A nanobody against a CBS domain-containing protein from Bacillaceae

The chosen site on this CBS domain-containing protein from Bacillaceae mixed nonpolar and charged side chains across helices and loops. A binder had to cover the nonpolar surface without leaving nearby charges stranded.

Target sequence: MKVAEVMTADVDCCTPENSCTEAAVKMKDLDVGVIPICENEKLLGIITDRDIVVKGLANNLSGESSISKLMTNDVVSGTKEMSVEEAANIMSQHQIRRLPIVENDKLVGIVSLGDLAVSHQSDEKSGKTLENISVPAEPNK

Starting nanobody sequence: DVQLVESGGGLVQPGGSLRLSCAASESTLSDYDVAWYRQGPGEQRELVAVINTEGFTWYADSVKGRFTISRDNAKNMVYLLMSNLRPEDTAVYYCNRDDGAPWGQGTQVTVSS

Modelled complex:
Amino acid sequence: MKVAEVMTADVDCCTPENSCTEAAVKMKDLDVGVIPICENEKLLGIITDRDIVVKGLANNLSGESSISKLMTNDVVSGTKEMSVEEAANIMSQHQIRRLPIVENDKLVGIVSLGDLAVSHQSDEKSGKTLENISVPAEPNK
Amino acid sequence: DVQLVESGGGLVQPGGSLRLSCAASESTLSDYDVAWYRQGPGEQRELVAVINTEGFTWYADSVKGRFTISRDNAKNMVYLLMSNLRPEDTAVYYCNRDDGAPWGQGTQVTVSS
Repeated sequence: MKVAEVMTADVDCCTPENSCTEAAVKMKDLDVGVIPICENEKLLGIITDRDIVVKGLANNLSGESSISKLMTNDVVSGTKEMSVEEAANIMSQHQIRRLPIVENDKLVGIVSLGDLAVSHQSDEKSGKTLENISVPAEPNK
Repeated sequence: DVQLVESGGGLVQPGGSLRLSCAASESTLSDYDVAWYRQGPGEQRELVAVINTEGFTWYADSVKGRFTISRDNAKNMVYLLMSNLRPEDTAVYYCNRDDGAPWGQGTQVTVSS
């Protein structure tokens, strides 16, 4: 199963010019601790609630301060053509719970841990059907 | 803050079974996707299994068919049933929620040949 089949394609992003308050509001409304930062659909980075607290408030930046000063530019991402297993390996290696999906430098989706579980359910069902219908015969058992 | 507590580890022979438990203090697990991870000696922590809030599951290829993750929301518990254990399953096992709660101390599983 490919990442494109399970990812959330309607991704809420901030821009580098958004304020810390605007990012925090999106985190609250979406119940997430991380928001992608995009400009013209291009993924530029991420910002976390920890960034806002540690890099922002601890350095006396106001809620009106631009998130571009706080964001993490070294972002691990996946591709639409990547298998769900490859995406899970990346998320495991980097200990991330949400993987941004990029195509031609554009953010096109996000995969969560929950999406892995949904994809496994679909794969199990599809694999079972394929075995019953189209699997080359196992030696007669 | 929430604390995750792993338990159920131990020493077991190859081919044996163990059931790990994940509990949370001061919060419910039922509102979260929960995952089990493991970290072998000198290795990075790796994702082993996931259970989402609806009960759908995912497993790493290395454990498919041998491990079963489950949840009991009434008891506020998540479990990992590990069967047909191999020496390479030796690791400290951790659970965590999808919101990134602080890691617990983990529970040691040792499979000795």

All structures and outcomes were computed, so a change in binding means only that a structure prediction model scored the variant's interface differently. Residues are numbered sequentially along each chain, not by an antibody scheme. Replacements were always in the binder, and each trial was made on and compared with the best design so far, called the baseline.

Trial 1. Trp58Asn/Asp98Trp altered CDR2 and CDR3 of the starting design, which had no reliable pose from which to read contacts. The variant scored below the baseline and was discarded. It too lacked a reliable pose, so no contact explained the drop.

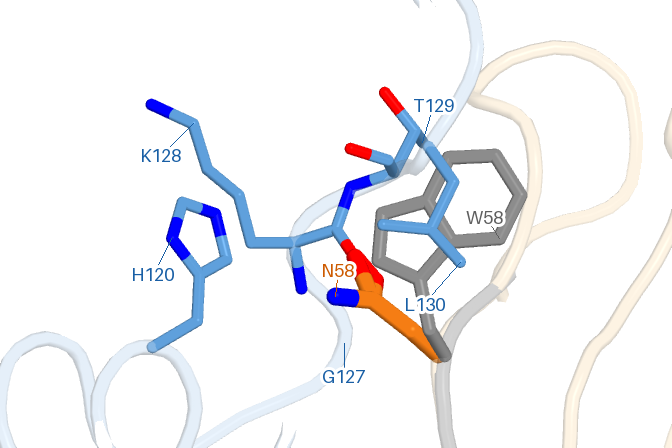
Trp58Asn near target His120 and Gly127 to Leu130, with the old binder laid onto the new pose (old side chain gray, new orange, target residues blue). In every panel, a dashed line is a polar contact in that particular model; the text follows the consensus of the predictions, so the two can differ.

Trial 2. Thr57Asn/Tyr59Ser changed two CDR2 residues whose contacts were likewise unknown. This pair scored above the starting design and became the baseline. A pose emerged in which Asn57 grazed target Ala117 and His120, while Ser59 made no consistent contact. Such sparse contacts did not explain the gain.

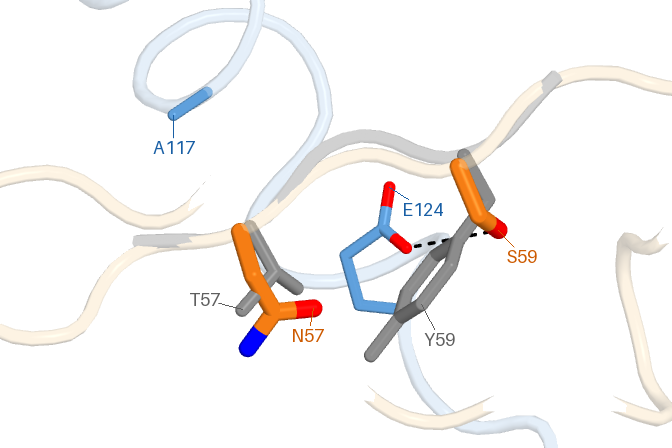
Thr57Asn/Tyr59Ser with target Ala117 and Glu124, the old binder laid onto the new pose.

Trial 3. Phe56Gly removed a CDR2 ring that had rested on target Ala117, Val118 and Gln121. The result scored above the baseline and was carried forward. Gly56 only brushed Ala117 and Gln121, but binder Trp58 now packed against Ala117. Losing the ring, or gaining glycine's flexibility, probably let the loop settle better against the helix.

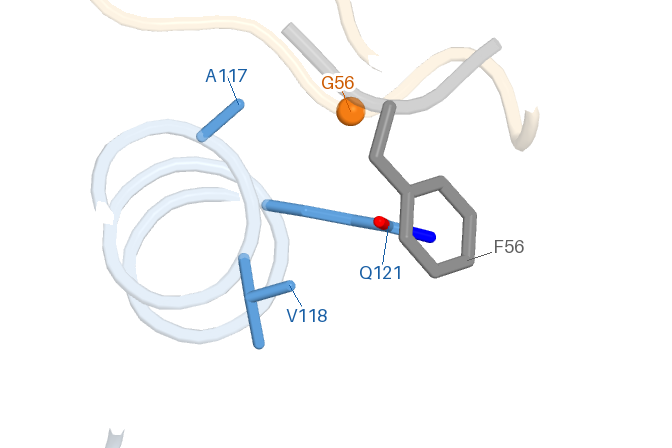
Phe56Gly with target Ala117, Val118 and Gln121.

Trial 4. Asn57Arg/Gly100Ser replaced a CDR2 residue lightly touching target Ala117, His120 and Glu124, and a CDR3 residue grazing target Arg97. The variant scored about level with the baseline and was not kept. Arg57 formed a salt bridge with Glu124 and a backbone hydrogen bond to His120, while Ser100 remained peripheral. Binder Asn52 and Glu54 gained contacts with target Gln121, but binder Asp98 lost its backbone hydrogen bond to target Arg97. The new polar contacts may have barely repaid the cost of displacing water.

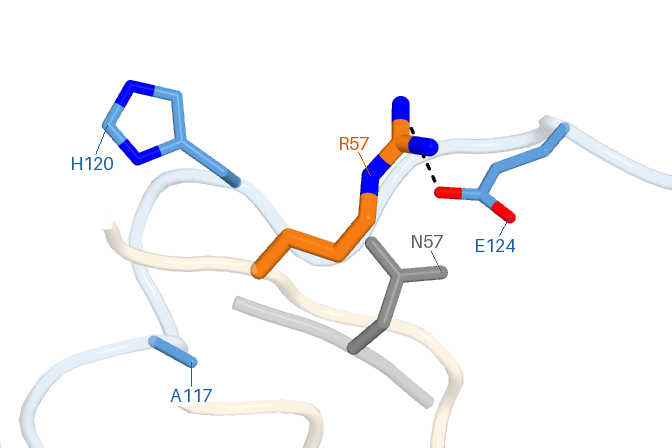
Asn57Arg with target Ala117, His120 and Glu124.

Trial 5. Val50Met lengthened a CDR2 side chain that packed against target Leu113. It scored far below the baseline and was dropped. No reliable pose remained, suggesting that the space beside Leu113 suited compact valine but could not accommodate methionine.

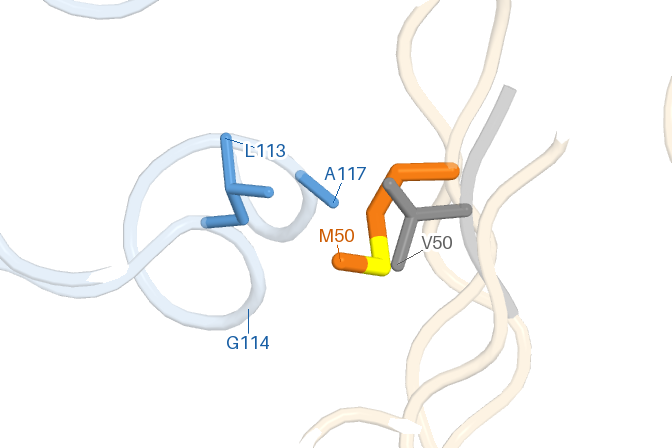
Val50Met with target Leu113, Gly114 and Ala117.

Trial 6. Gly56Tyr/Asp98Phe introduced two rings. Gly56 had skimmed target Ala117 and Gln121, and Asp98 in CDR3 had made a backbone hydrogen bond to target Arg97. The pair scored below the baseline and was set aside. In a shifted pose, Tyr56 lay against target Ala117, Val118, Gln121 and Lys125, while Phe98 kept the hydrogen bond and covered target Ser92, Gln95, Ile96 and Leu113. In the binder framework, Tyr37 gained contacts while Arg45 and Leu47 lost some. Trial 3 made renewed bulk at position 56 the likelier liability.

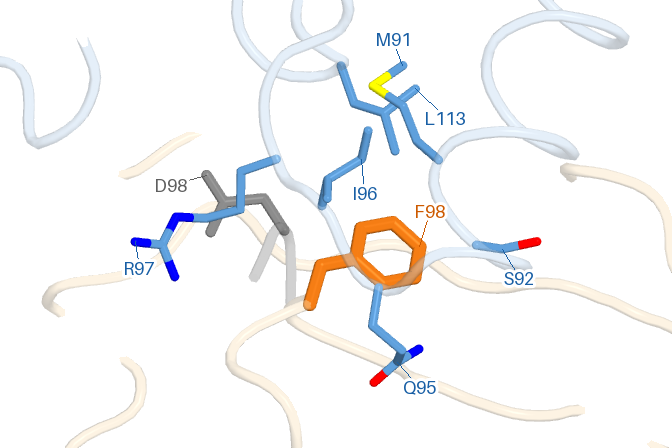
Asp98Phe with target Met91, Ser92, Gln95, Ile96, Arg97 and Leu113, the old binder laid onto the new pose.

Trial 7. Val50Ile/Arg97Tyr changed the valine on target Leu113 and the binder's CDR3 arginine, which grazed the target's own Arg97. The variant scored below the baseline and was not retained. Both new residues kept those partners, but the pose moved: binder Asp33 lost its hydrogen bond to the backbone of target Gly114, and binder Trp58 left target Leu116. Crowding at position 50 would fit trial 5, although Tyr97 could also have been responsible.

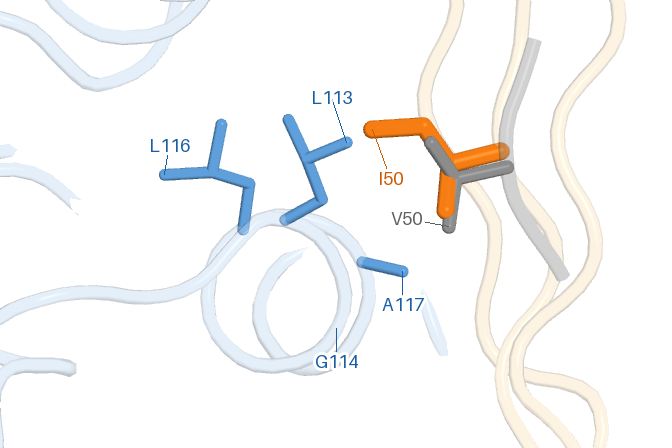
Val50Ile with target Leu113, Gly114, Leu116 and Ala117.

Trial 8. Asn57Ser shortened the residue that brushed target Ala117, His120 and Glu124. It scored essentially the same as the baseline, which stood. The pose shifted, and the backbone of Ser57 hydrogen-bonded to that of Ala117. Asparagine's side chain had apparently contributed little that serine could not match.

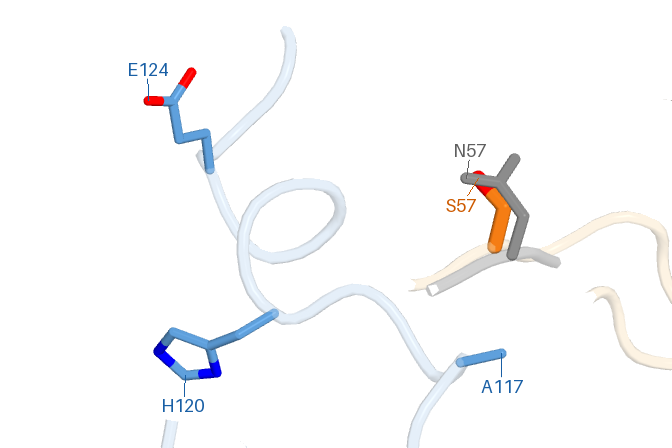
Asn57Ser with target Ala117, His120 and Glu124.

Trial 9. Asn52Tyr/Asn57Tyr enlarged two CDR2 residues. Asn52 had packed on target Gly114 and Ala117, and Asn57 had lightly met Ala117, His120 and Glu124. Scoring far below the baseline, the pair was discarded. The pose became unreliable. Glycine and alanine allow a close approach to a helix, which either ring may have obstructed.

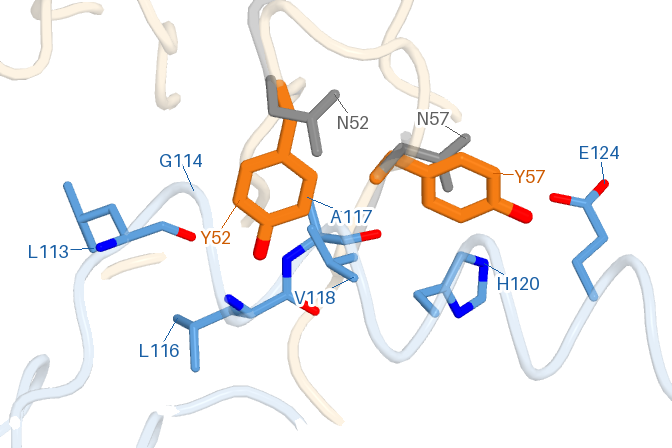
Asn52Tyr/Asn57Tyr with target Leu113, Gly114, Leu116, Ala117, Val118, His120 and Glu124, the variant laid onto the earlier design's pose.

Trial 10. Asp98Trp/Ala101Gly replaced, in CDR3, the aspartate with a backbone hydrogen bond to target Arg97 and an alanine with no consistent contact. This variant scored above the baseline and succeeded it. In a shifted pose, Trp98 packed against target Met91, Ser92, Arg97 and Leu113 and hydrogen-bonded to the backbone of Ile96. Gly101 stayed clear of the target. Binder Asp33 traded target Gly114 for Leu113 and a salt bridge with Arg97, binder Tyr37 hydrogen-bonded to Ser92, and binder Arg45 lost its bond to Gln95. An indole offers both a broad nonpolar face and a hydrogen bond donor, which plausibly suited this patch. Its effect was not isolated, however, and it had not helped enough in trial 1, where Trp58 was removed.

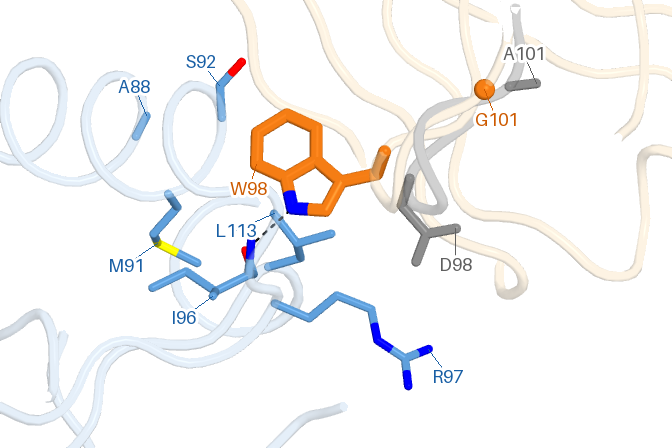
Asp98Trp/Ala101Gly with target Ala88, Met91, Ser92, Ile96, Arg97 and Leu113, the old binder laid onto the new pose.

Trial 11. Glu54Phe/Gly56Arg replaced a CDR2 glutamate salt-bridged to target Lys141 and the glycine grazing target Ala117. The pair scored far below the baseline and was dropped. Phe54 merely packed on Lys141, Arg56 lay on Ala117 and hydrogen-bonded to target Asn140, and binder Trp58 lost contact with target His120. The missing charge pair, bulk at position 56, or both probably caused the decline.

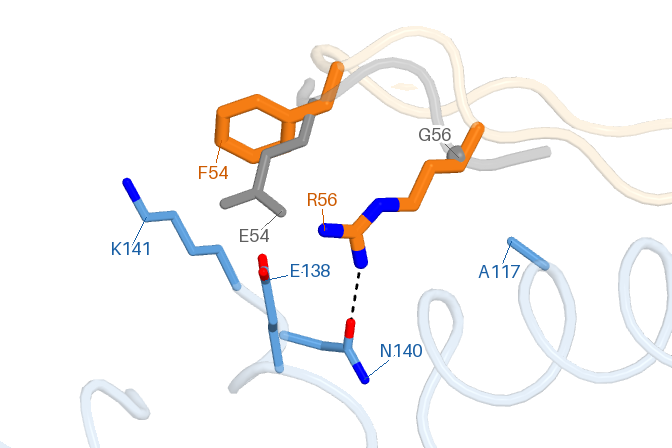
Glu54Phe/Gly56Arg with target Ala117, Glu138, Asn140 and Lys141.

Trial 12. Asn57Val/Ser59Thr placed branched side chains where Asn57 had skimmed target Leu116, Ala117 and His120, and Ser59 had just reached His120. The baseline stood, as this variant scored below it. Val57 packed on His120 and Thr59 hydrogen-bonded to it, but binder Trp58 and Lys64 both lost their packing there. The new contacts seemed to have displaced more useful ones.

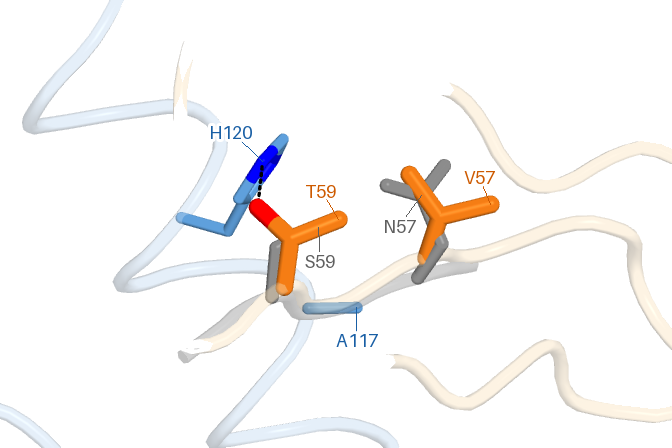
Asn57Val/Ser59Thr with target Ala117 and His120.

Trial 13. Asn57Asp/Asp99Glu charged the residue beside target Leu116, Ala117 and His120 and lengthened a CDR3 residue that grazed target Gln95. The combination scored above the baseline and was adopted. Asp57 hydrogen-bonded to His120, and Glu99 packed against target Arg97. A carboxylate is a good acceptor for histidine, and the longer acid may have better reached the positive arginine, so either could have contributed.

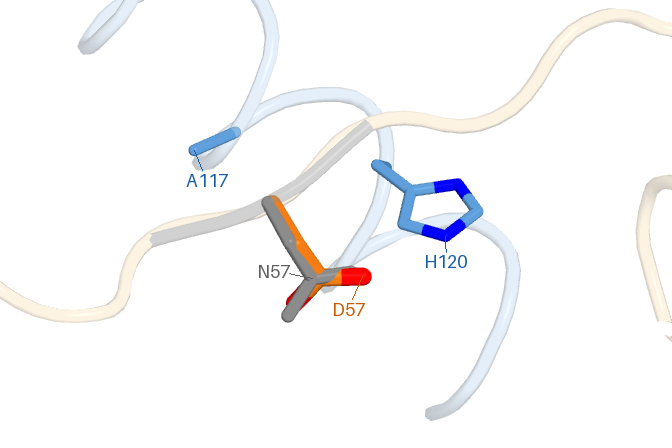
Asn57Asp with target Ala117 and His120.

Trial 14. Gly56Ile/Glu99Ser replaced the glycine next to target Ala117 and the glutamate resting on target Arg97. It scored far below the baseline and was not kept. Ile56 packed on Ala117, Ser99 only brushed target Gln95, and binder Asp57 lost its hydrogen bond to target His120. Isoleucine may have disturbed the adjacent aspartate, though losing Glu99 could also have mattered.

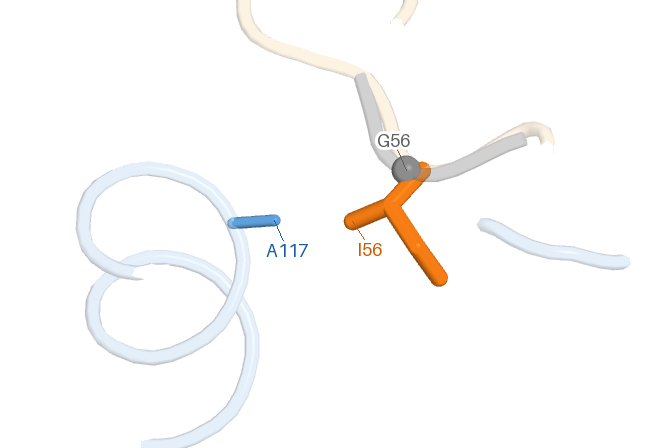
Gly56Ile with target Ala117, the old binder laid onto the new pose.

Trial 15. Asp57Glu/Gly100Ile extended the acid bonded to target His120 and enlarged a glycine lightly touching target Gln95. This variant scored far below the baseline and was discarded. Without a reliable pose, the cause was uncertain: glutamate may have overreached the histidine, or isoleucine may have strained CDR3.

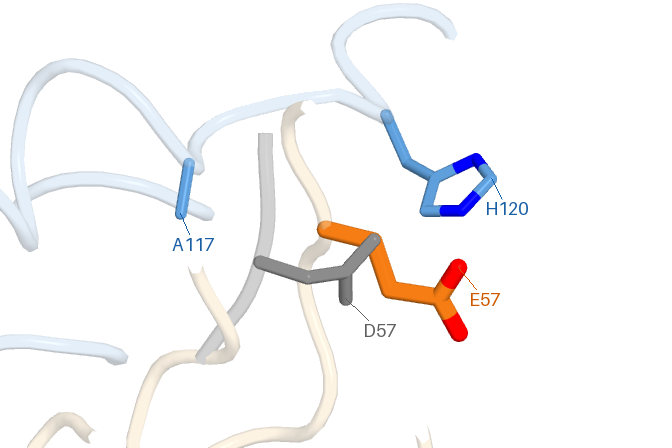
Asp57Glu with target Ala117 and His120.

Trial 16. Asp57Thr/Trp98Asp restored two starting residues. Asp57 had bonded to target His120, and Trp98 had covered target Met91, Ser92, Arg97 and Leu113 while bonding to Ile96. The reversion scored far below the baseline and was set aside. In a different pose, Thr57 only grazed target Ala117 and His120, and Asp98 packed on Leu113 alone. Anchors in both loops had probably been weakened together.

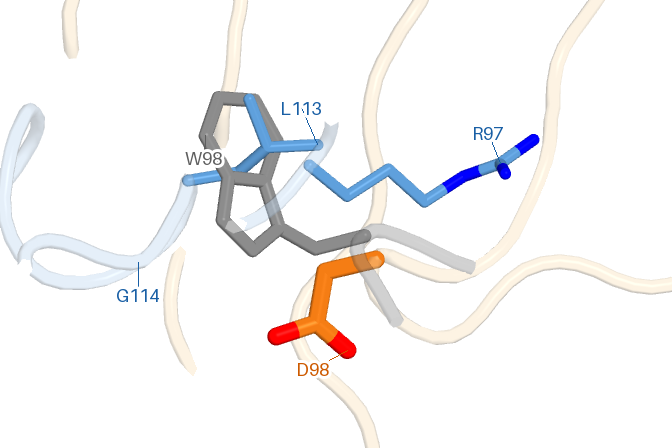
Trp98Asp with target Arg97, Leu113 and Gly114, the old binder laid onto the new pose.

The best design was that of trial 13, carrying Phe56Gly/Thr57Asp/Tyr59Ser/Asp98Trp/Asp99Glu/Ala101Gly. It scored far above the start, and its interface was predicted with confidence.

Final sequence: DVQLVESGGGLVQPGGSLRLSCAASESTLSDYDVAWYRQGPGEQRELVAVINTEGGDWSADSVKGRFTISRDNAKNMVYLLMSNLRPEDTAVYYCNRWEGGPWGQGTQVTVSS

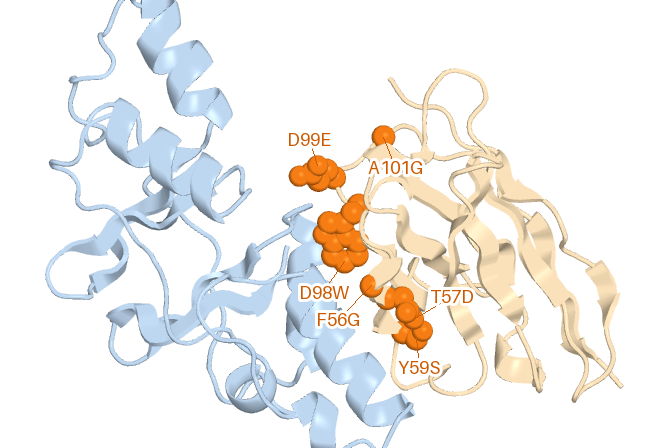
The final complex, with the target pale blue, the binder pale orange and side chains that differ from the start as orange spheres.

The predictions favored two aromatic anchors: binder Trp58 across target Val84, Glu85, Ala88, Leu116 and His120, and binder Trp98 over target Met91, Ser92, Arg97 and Leu113. Compact Val50 also met target Leu113, while framework Leu47 and Tyr37 engaged target Ala88 and Ser92. Around this core, the favored design matched acids to the target's basic residues: Asp33 and Glu99 to Arg97, Glu54 to Lys141 and Asp57 to His120. Binder Lys64 paired with target Asp123. Binder Asp61 made a backbone hydrogen bond to target Glu85, although their like charges lay close.

The predictions favored glycine at binder position 56 and disfavored enlarging Val50, with weaker evidence, from paired replacements, against bulk at positions 52 and 100. Extra contacts alone did not improve predicted binding, particularly when they displaced Trp58 or the partners of target His120.